The binder covers a surface of the RNA 2',3'-cyclic phosphodiesterase from Sutcliffiella cohnii where strands and loops present many arginines and lysines among histidines and hydrophobic side chains. It is a helical minibinder of 94 residues.

Target sequence: MNTQKHYFLAVKLPETIKNDFALYTEKIKDELPFQRWVHREDLHITLAFLGYATEEQLHNINKIMPSIAKKYEALSLKLTTLNTFGKKESPRILWYGVEDNSELHALRQDIFLECERLGFSLDKRPFHPHITLARKWKGGNFSEEFLIPFHTINRLFLASEFVLYQTNLQSVPKYEIIHSYTFKEG

Starting binder: GLPKLSSAQKKRVLRRFFRSVKNDLSNYMKNNGLDVPGMSLAELREMFLELRWEKEERLYQGDEEFIQAMDDLTEEEEEEYIQEMLEQLREENQ

Predicted structure:
């Protein structure tokens, strides 16, 4: 087993949502000049960043995560608005928000507890689901007003699975699905 | 919130952050059998930045020390840190 840095568990976005974001980002790139845009196949909602994992830890993840997935039906998620992290005048990350969803938070909590039991040291800060779109503002002084015309994806969608991603820093797209965990049928 | 950090405190936070990214890249390369001397500086820089941006994103979600320090960092200073870390990575793997 190849033990790479940056394994993580994430909600996999459906193809329709990835298509919507691909069209959306093509429209806005010239108006919102960021240095690097996330490839459509790398778009996701992070549930737990695992980092380095041993072969035993990866094996145990694949044993327990299917049973966690089967506690949940497909998640009905709603996209909200564009937001940023980083400096006010030069933000570092552009992201699209996901409306609070009690089932998503419950799923994340289940995953969090099992991963800690398996020996991972997870980020204890509050869970804020989002979809990262771009990194490092290149324009002049940034203002939140720049985002207002682009709060245009207001979609409800079903997420039917979460996945274990492995990062391959030399590839584009860089995230490879190692395992997929499908929610129960309704 | 945290009290405002001094310039010295901000520098310590930034050095710790950039060193952690370098260490993550070193571990990634070791775990994947990648040879640092055999890779171009441009390739190393791209991988460093990918890891840096992912770690930065997590820290911006509530690490107040990191936020204060990073928000005060100029582009010139940032580039100096990146260059220093890449140089250290190559020296450590000669």
């Amino acid at each position: 087993m190849n033990t790479q840095k940056h394994y993580f568990l994430a909600v996999k976005l459906p193809e329709t949502i990835k298509n919507d974001f691909a069209l959306y980002t093509e429209k806005i790139k010239d108006e919102l000049p960021f240095q690097r845009w996330v490839h459509r196949e790398d778009l996701h909602i992070t549930l737990a960043f695992l980092g380095y994992a041993t072969e035993e830890q990866l094996h145990n993840i694949n044993k327990i995560m299917p049973s966690i997935a089967k506690k949940y039906e497909a998640l009905s998620l709603k996209l909200t608005t564009l937001n940023t992290f980083g400096k006010k005048e030069s933000p570092r990350i552009l992201w699209y928000g996901v409306e609070d969803n009690s089932e998503l938070h419950a799923l994340r909590q289940d995953i969090f507890l099992e991963c800690e039991r398996l020996g991972f040291s997870l980020d204890k800060r509050p869970f804020h689901p989002h979809i990262t779109l771009a990194r490092k503002w290149k324009g002049g002084n940034f203002s939140e007003e720049f985002l207002i015309p682009f709060h245009t994806i207001n979609r409800l969608f079903l997420a039917s699975e979460f996945v274990l991603y492995q990062t391959n820093l030399q590839s584009v797209p860089k995230y490879e699905i190692i395992h997929s965990y499908t929610f129960k049928e309704g | 919130g945290l009290p405002k950090l001094s310039s010295a405190q901000k520098k310590r936070v930034l050095r710790r952050f950039f060193r952690s990214v370098k260490n993550d890249l070193s571990n990634y390369m070791k775990n994947n059998g990648l040879d640092v001397p055999g890779m171009s500086l441009a390739e190393l820089r791209e991988m460093f930045l990918e890891l840096r941006w992912e770690k930065e994103e997590r820290l911006y979600q509530g690490d107040e020390e990191f936020i204060q320090a990073m928000d005060d960092l100029t582009e010139e200073e940032e580039e100096e840190y990146i260059q220093e870390m890449l140089e250290q990575l190559r020296e450590e793997n000669q």

All structures and binding outcomes here are computed predictions, not measurements. Each mutant of the binder is compared with the baseline, meaning the best design so far.

Q: Would E57F hurt how this binder sticks to the target?

A: Yes, it is predicted to hurt badly. In helix 2, E57 forms a salt bridge with target R135 and hydrogen bonds with target H130 and T132. Phenylalanine lies against target F85, I93 and H130 but makes none of these bonds, and binder W53 loses its backbone hydrogen bond to target R135. Hydrophobic contact seems a poor substitute for this polar network.

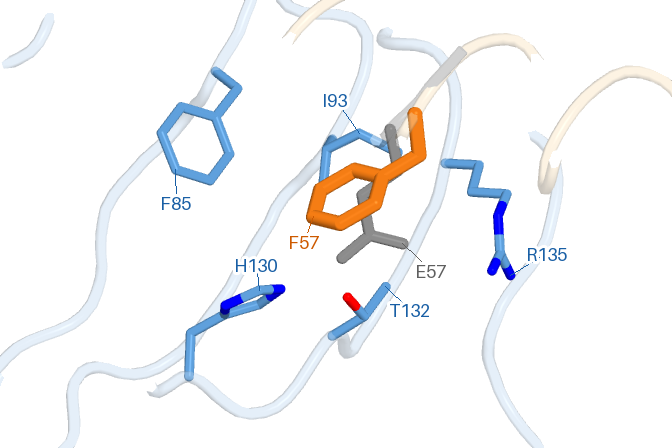
E57F with target F85, I93, H130, T132 and R135; close-ups show the old side chain in gray, the new one in orange and target residues in blue. The close-ups each come from a single predicted structure, whose polar contacts are dashed; the text goes by what most predictions agree on, which may be fewer bonds.

Q: Is binding to the target preserved in the Y28G mutant?

A: No, predicted binding is reduced. Y28, in helix 1, rests against target L169 and hydrogen bonds to its backbone. Glycine only grazes target Q4, so the helix probably loses an anchor.

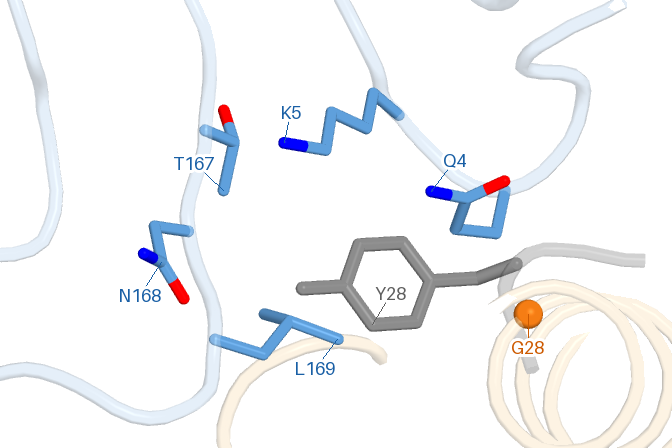
Y28G with target Q4, K5, T167, N168 and L169.

Q: If K30R goes into the binder, is the complex more or less stable?

A: About equally stable, as modelled. Neither lysine nor arginine keeps in contact with the target from this helix 1 position, and the charge is unchanged. The baseline stays.

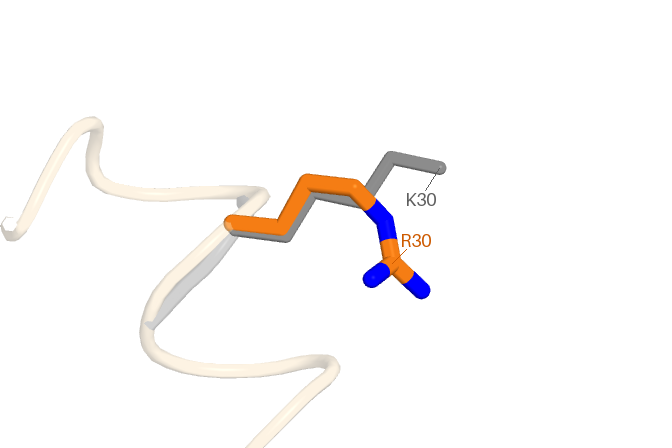
K30R, with no target residue near enough to draw.

Q: True or false: relative to the baseline, Y28I would favor binding?

A: False; it is expected to disfavor binding. Isoleucine meets target H6 but gives up both the packing and the hydrogen bond at target L169. Together with the glycine mutant, this suggests that tyrosine's reach and hydroxyl suit the site better than hydrophobicity alone.

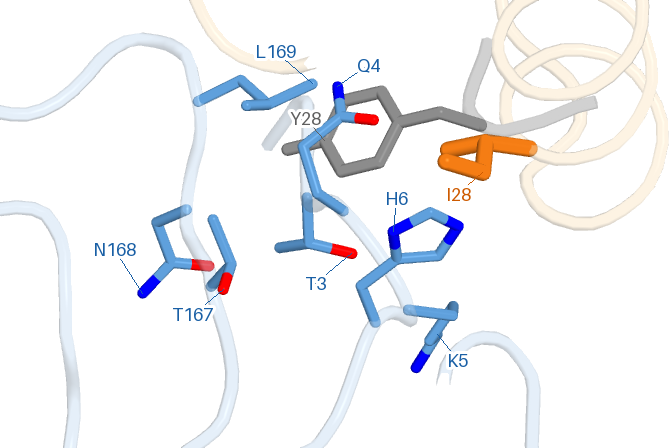
Y28I with target Q4, H6, N168 and L169.

Q: In your view, is the Q61S mutant a gain or a loss for binding?

A: A predicted loss. Q61, in helix 2, leans on the ring of target F85. Serine appears too short to do so and merely brushes target R125. Binder D71 also loses its hydrogen bond to the backbone of target K87.

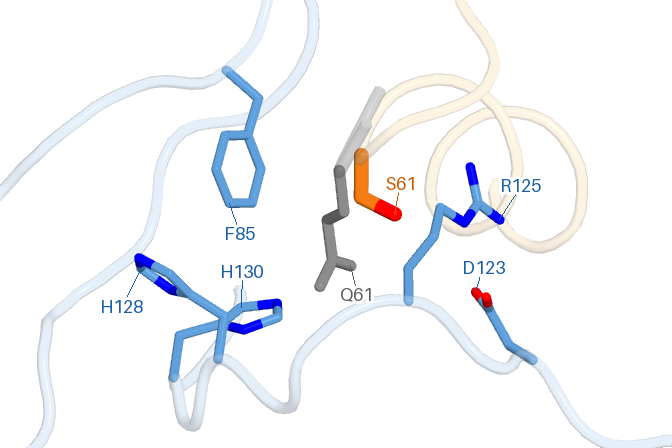
Q61S with target F85, D123, R125, H128 and H130.

Q: I'm deciding whether to order M47Q. Does it bind better or worse than the baseline?

A: Worse; computed binding drops. Both methionine and glutamine sit against target L169 from helix 2, so the contacts do not explain the difference. A polar amide may simply be a poorer partner for leucine.

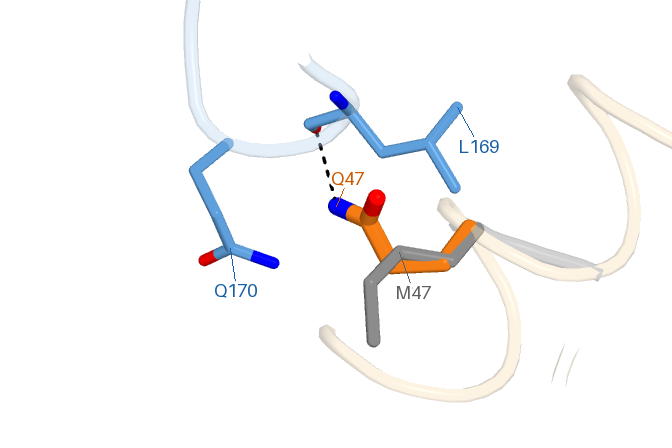
M47Q beside target L169 and Q170.

Q: Would E57R weaken the binder's hold on the target?

A: Yes, it is predicted to. Arginine keeps contact with target I93 and finds a hydrogen bond to target H44, but loses glutamate's bonds to target H130, T132 and R135. Both replacements tried here give up that network, which points to a need for the carboxylate.

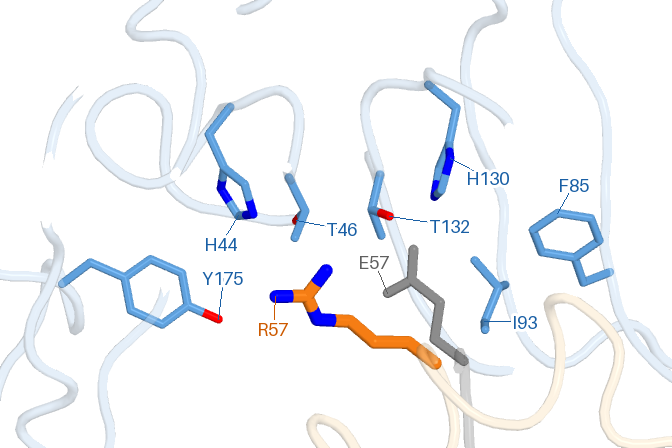
E57R with target H44, I93, H130 and T132.

Q: Is binding preserved with Y60Q?

A: No, it is predicted to fall sharply. From helix 2, Y60 nestles among target F85, G86, R92 and I93. The mutant cannot be placed reliably on the target, so its contacts are unknown. Glutamine probably lacks the broad, flat surface needed to cover this patch.

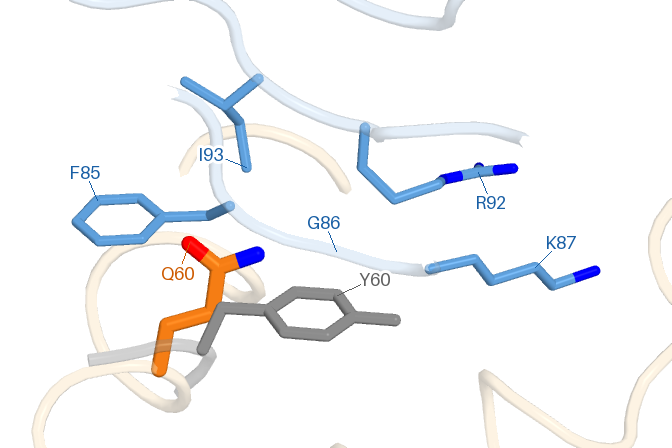
Y60Q laid onto the baseline's pose, with target F85, G86, K87, R92 and I93.

Q: With D24E in the binder, would the complex be more or less stable?

A: Its computed stability is about the same. D24, in helix 1, only skims target H6, while E24 makes a hydrogen bond through its backbone to target Y52. The longer acid brings no evident advantage and is not kept.

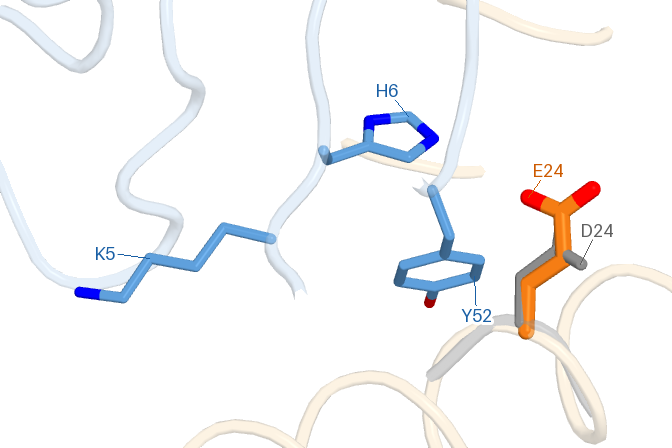
D24E with target K5, H6 and Y52.

Q: True or false: Q61E would favor binding over the baseline?

A: False; modelled binding weakens. Glutamate touches and hydrogen bonds to target H130, in place of glutamine's contact with target F85. Serine loses that same contact, suggesting that it is worth more than the new bond.

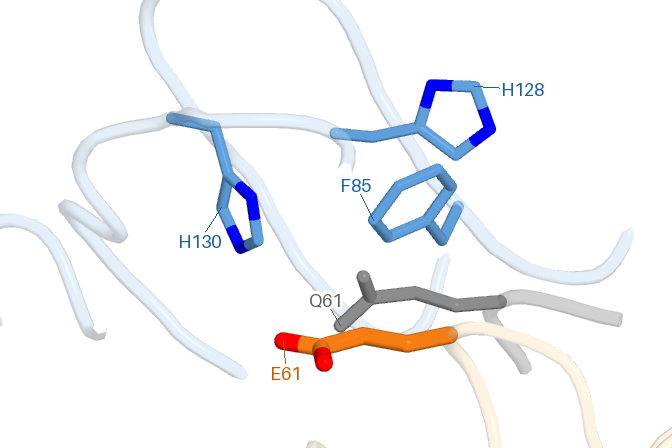
Q61E with target F85, H128 and H130.

Q: Would you call E56R a gain or a loss for binding?

A: A large loss, by prediction. E56, in helix 2, lies along target R92 and forms a salt bridge with it. No trustworthy arrangement of the mutant complex emerges, but the likely cause is that an attraction becomes a repulsion between two arginines.

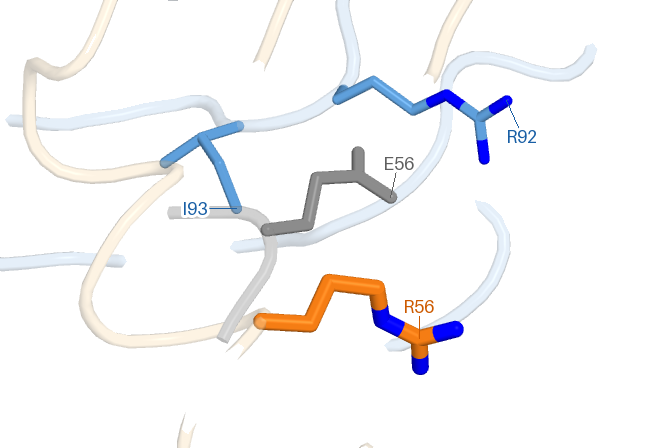
E56R beside target R92 and I93.

Q: Before I order E46K, does it bind better or worse than the baseline?

A: Neither; it is expected to bind about the same. E46, in helix 2, forms a salt bridge with target R36, whereas lysine has no lasting target contact. This bridge seems dispensable, perhaps because binder E50 also pairs with that arginine. The starting design remains the baseline.

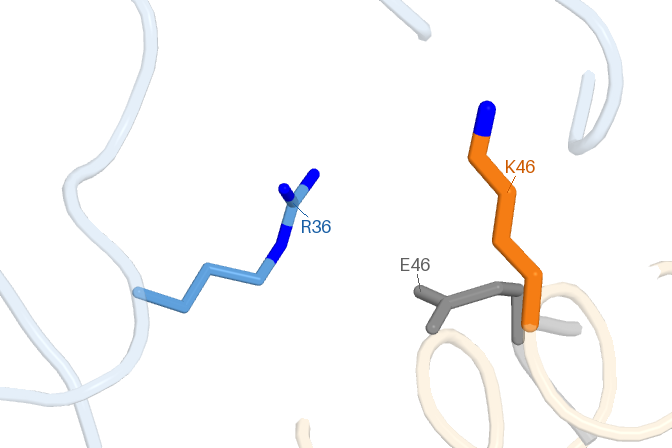
E46K beside target R36.

Q: Would N31G hurt how the binder sticks?

A: No, it is actually predicted to help, and the mutant becomes the baseline. N31, in helix 1, presses against target Q4 and Y52, while glycine makes only glancing contact with target N2 and Q4. Binder D24 now settles against target H6, and binder E50 stops packing against target K174. Removing the side chain may let the helix sit more comfortably, though the contacts alone do not establish why.

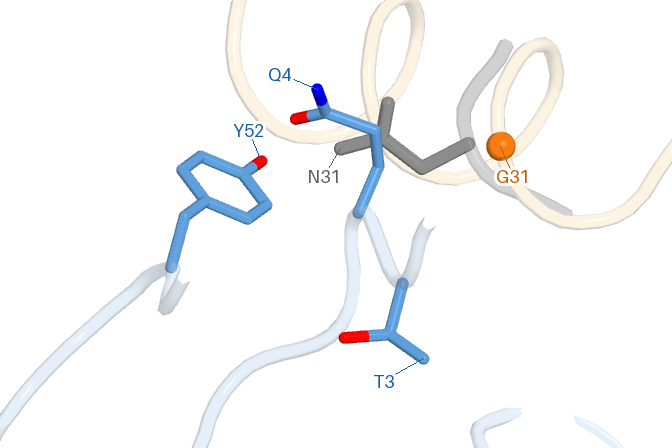
N31G with target T3, Q4 and Y52.

Q: Is binding preserved when D24I is added to this baseline?

A: Yes, essentially preserved in the prediction. Aspartate and isoleucine both contact target H6 and make a backbone hydrogen bond to target Y52. That bond needs no particular side chain, which may be why glutamate and isoleucine are both tolerated. D24 stays.

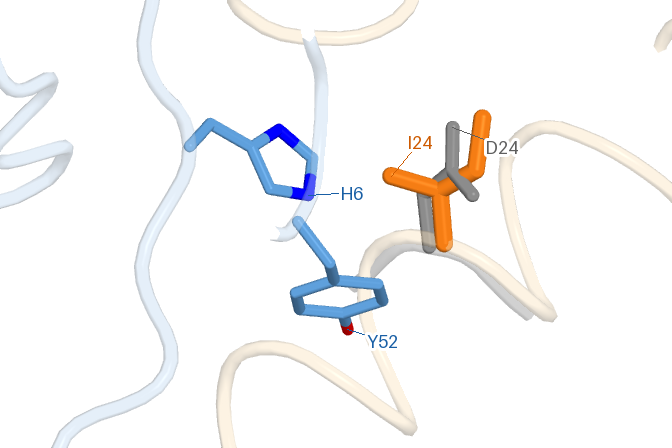
D24I beside target H6 and Y52.

Q: If M47H goes in, is the complex more or less stable?

A: It is modelled as about equally stable, so M47 remains. In this baseline methionine touches target L169 and Q170. Histidine keeps the leucine contact and hydrogen bonds to target Q170. Its ring and that bond may make up for its polarity in a way that glutamine at this position does not.

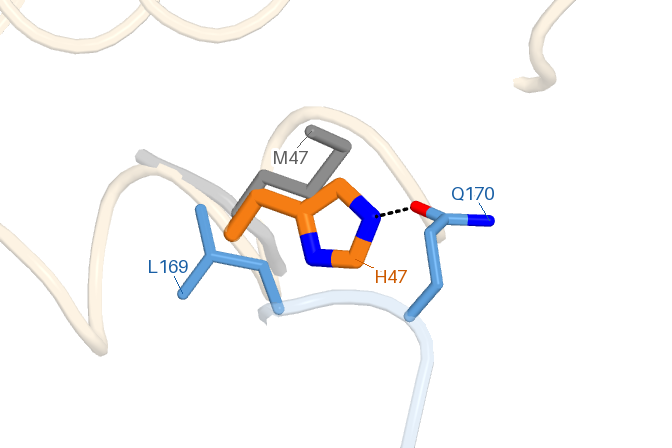
M47H beside target L169 and Q170.

Q: True or false: relative to the baseline, W53D would favor binding?

A: True, as predicted, and it joins N31G in the baseline. In helix 2, W53 lies against target Q35, R36 and R135. Aspartate retains the contact and backbone hydrogen bond with target R135 and forms a salt bridge with target R36, which binder E46 and E50 relinquish. Elsewhere, binder Y28 gains a backbone hydrogen bond to target Y52, and binder M70 meets target R92. A small acid plausibly suits these arginines better than a bulky ring.

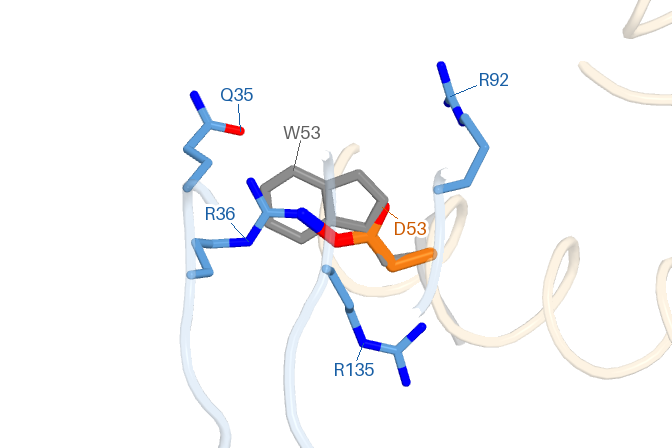
W53D with target Q35, R36, R92 and R135.

Q: Is E77T a gain or a loss for binding, in your view?

A: Seemingly a wash in the prediction, and it is not kept. Neither side chain engages the target steadily from helix 4. Binder E46 and E50 regain their salt bridges with target R36, without apparent benefit.

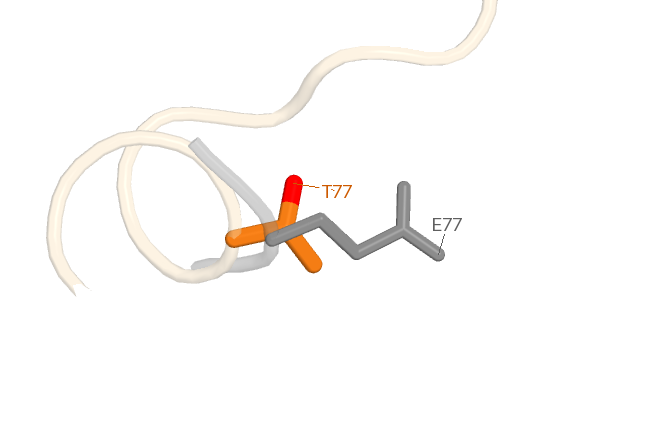
E77T, with no target residue close enough to show.

The best design overall carries N31G+W53D. It is predicted to bind far better than the start, with a confidently modelled interface.

Final binder: GLPKLSSAQKKRVLRRFFRSVKNDLSNYMKGNGLDVPGMSLAELREMFLELRDEKEERLYQGDEEFIQAMDDLTEEEEEEYIQEMLEQLREENQ

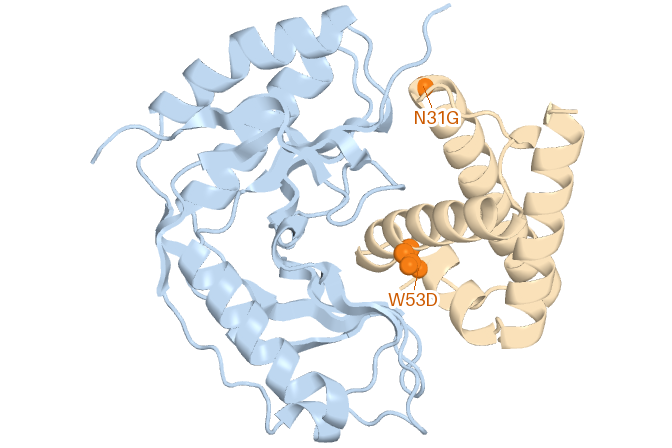
The whole final complex, with the target pale blue, the binder pale orange and the side chains that differ from the start as orange spheres.

For this target, the predictions favor an acidic helix 2 facing the basic surface, with binder D53 paired to target R36, binder E56 to target R92, and binder E57 to target R135, H130 and T132. They also favor packing around those charges: tyrosine at binder position 60 and glutamine at 61 against target F85, and tyrosine at 28 and methionine or histidine at 47 against target L169. Glycine is preferred to asparagine at binder position 31, while positions 24, 30, 46 and 77 tolerate the mutations tried.

The changes to avoid, on these predictions, are reversing the charge at binder position 56 or 57, trading the polar bonds of E57 for hydrophobic bulk, shrinking Y28 or Y60, putting glutamine at 47, and giving up the contact between binder Q61 and target F85.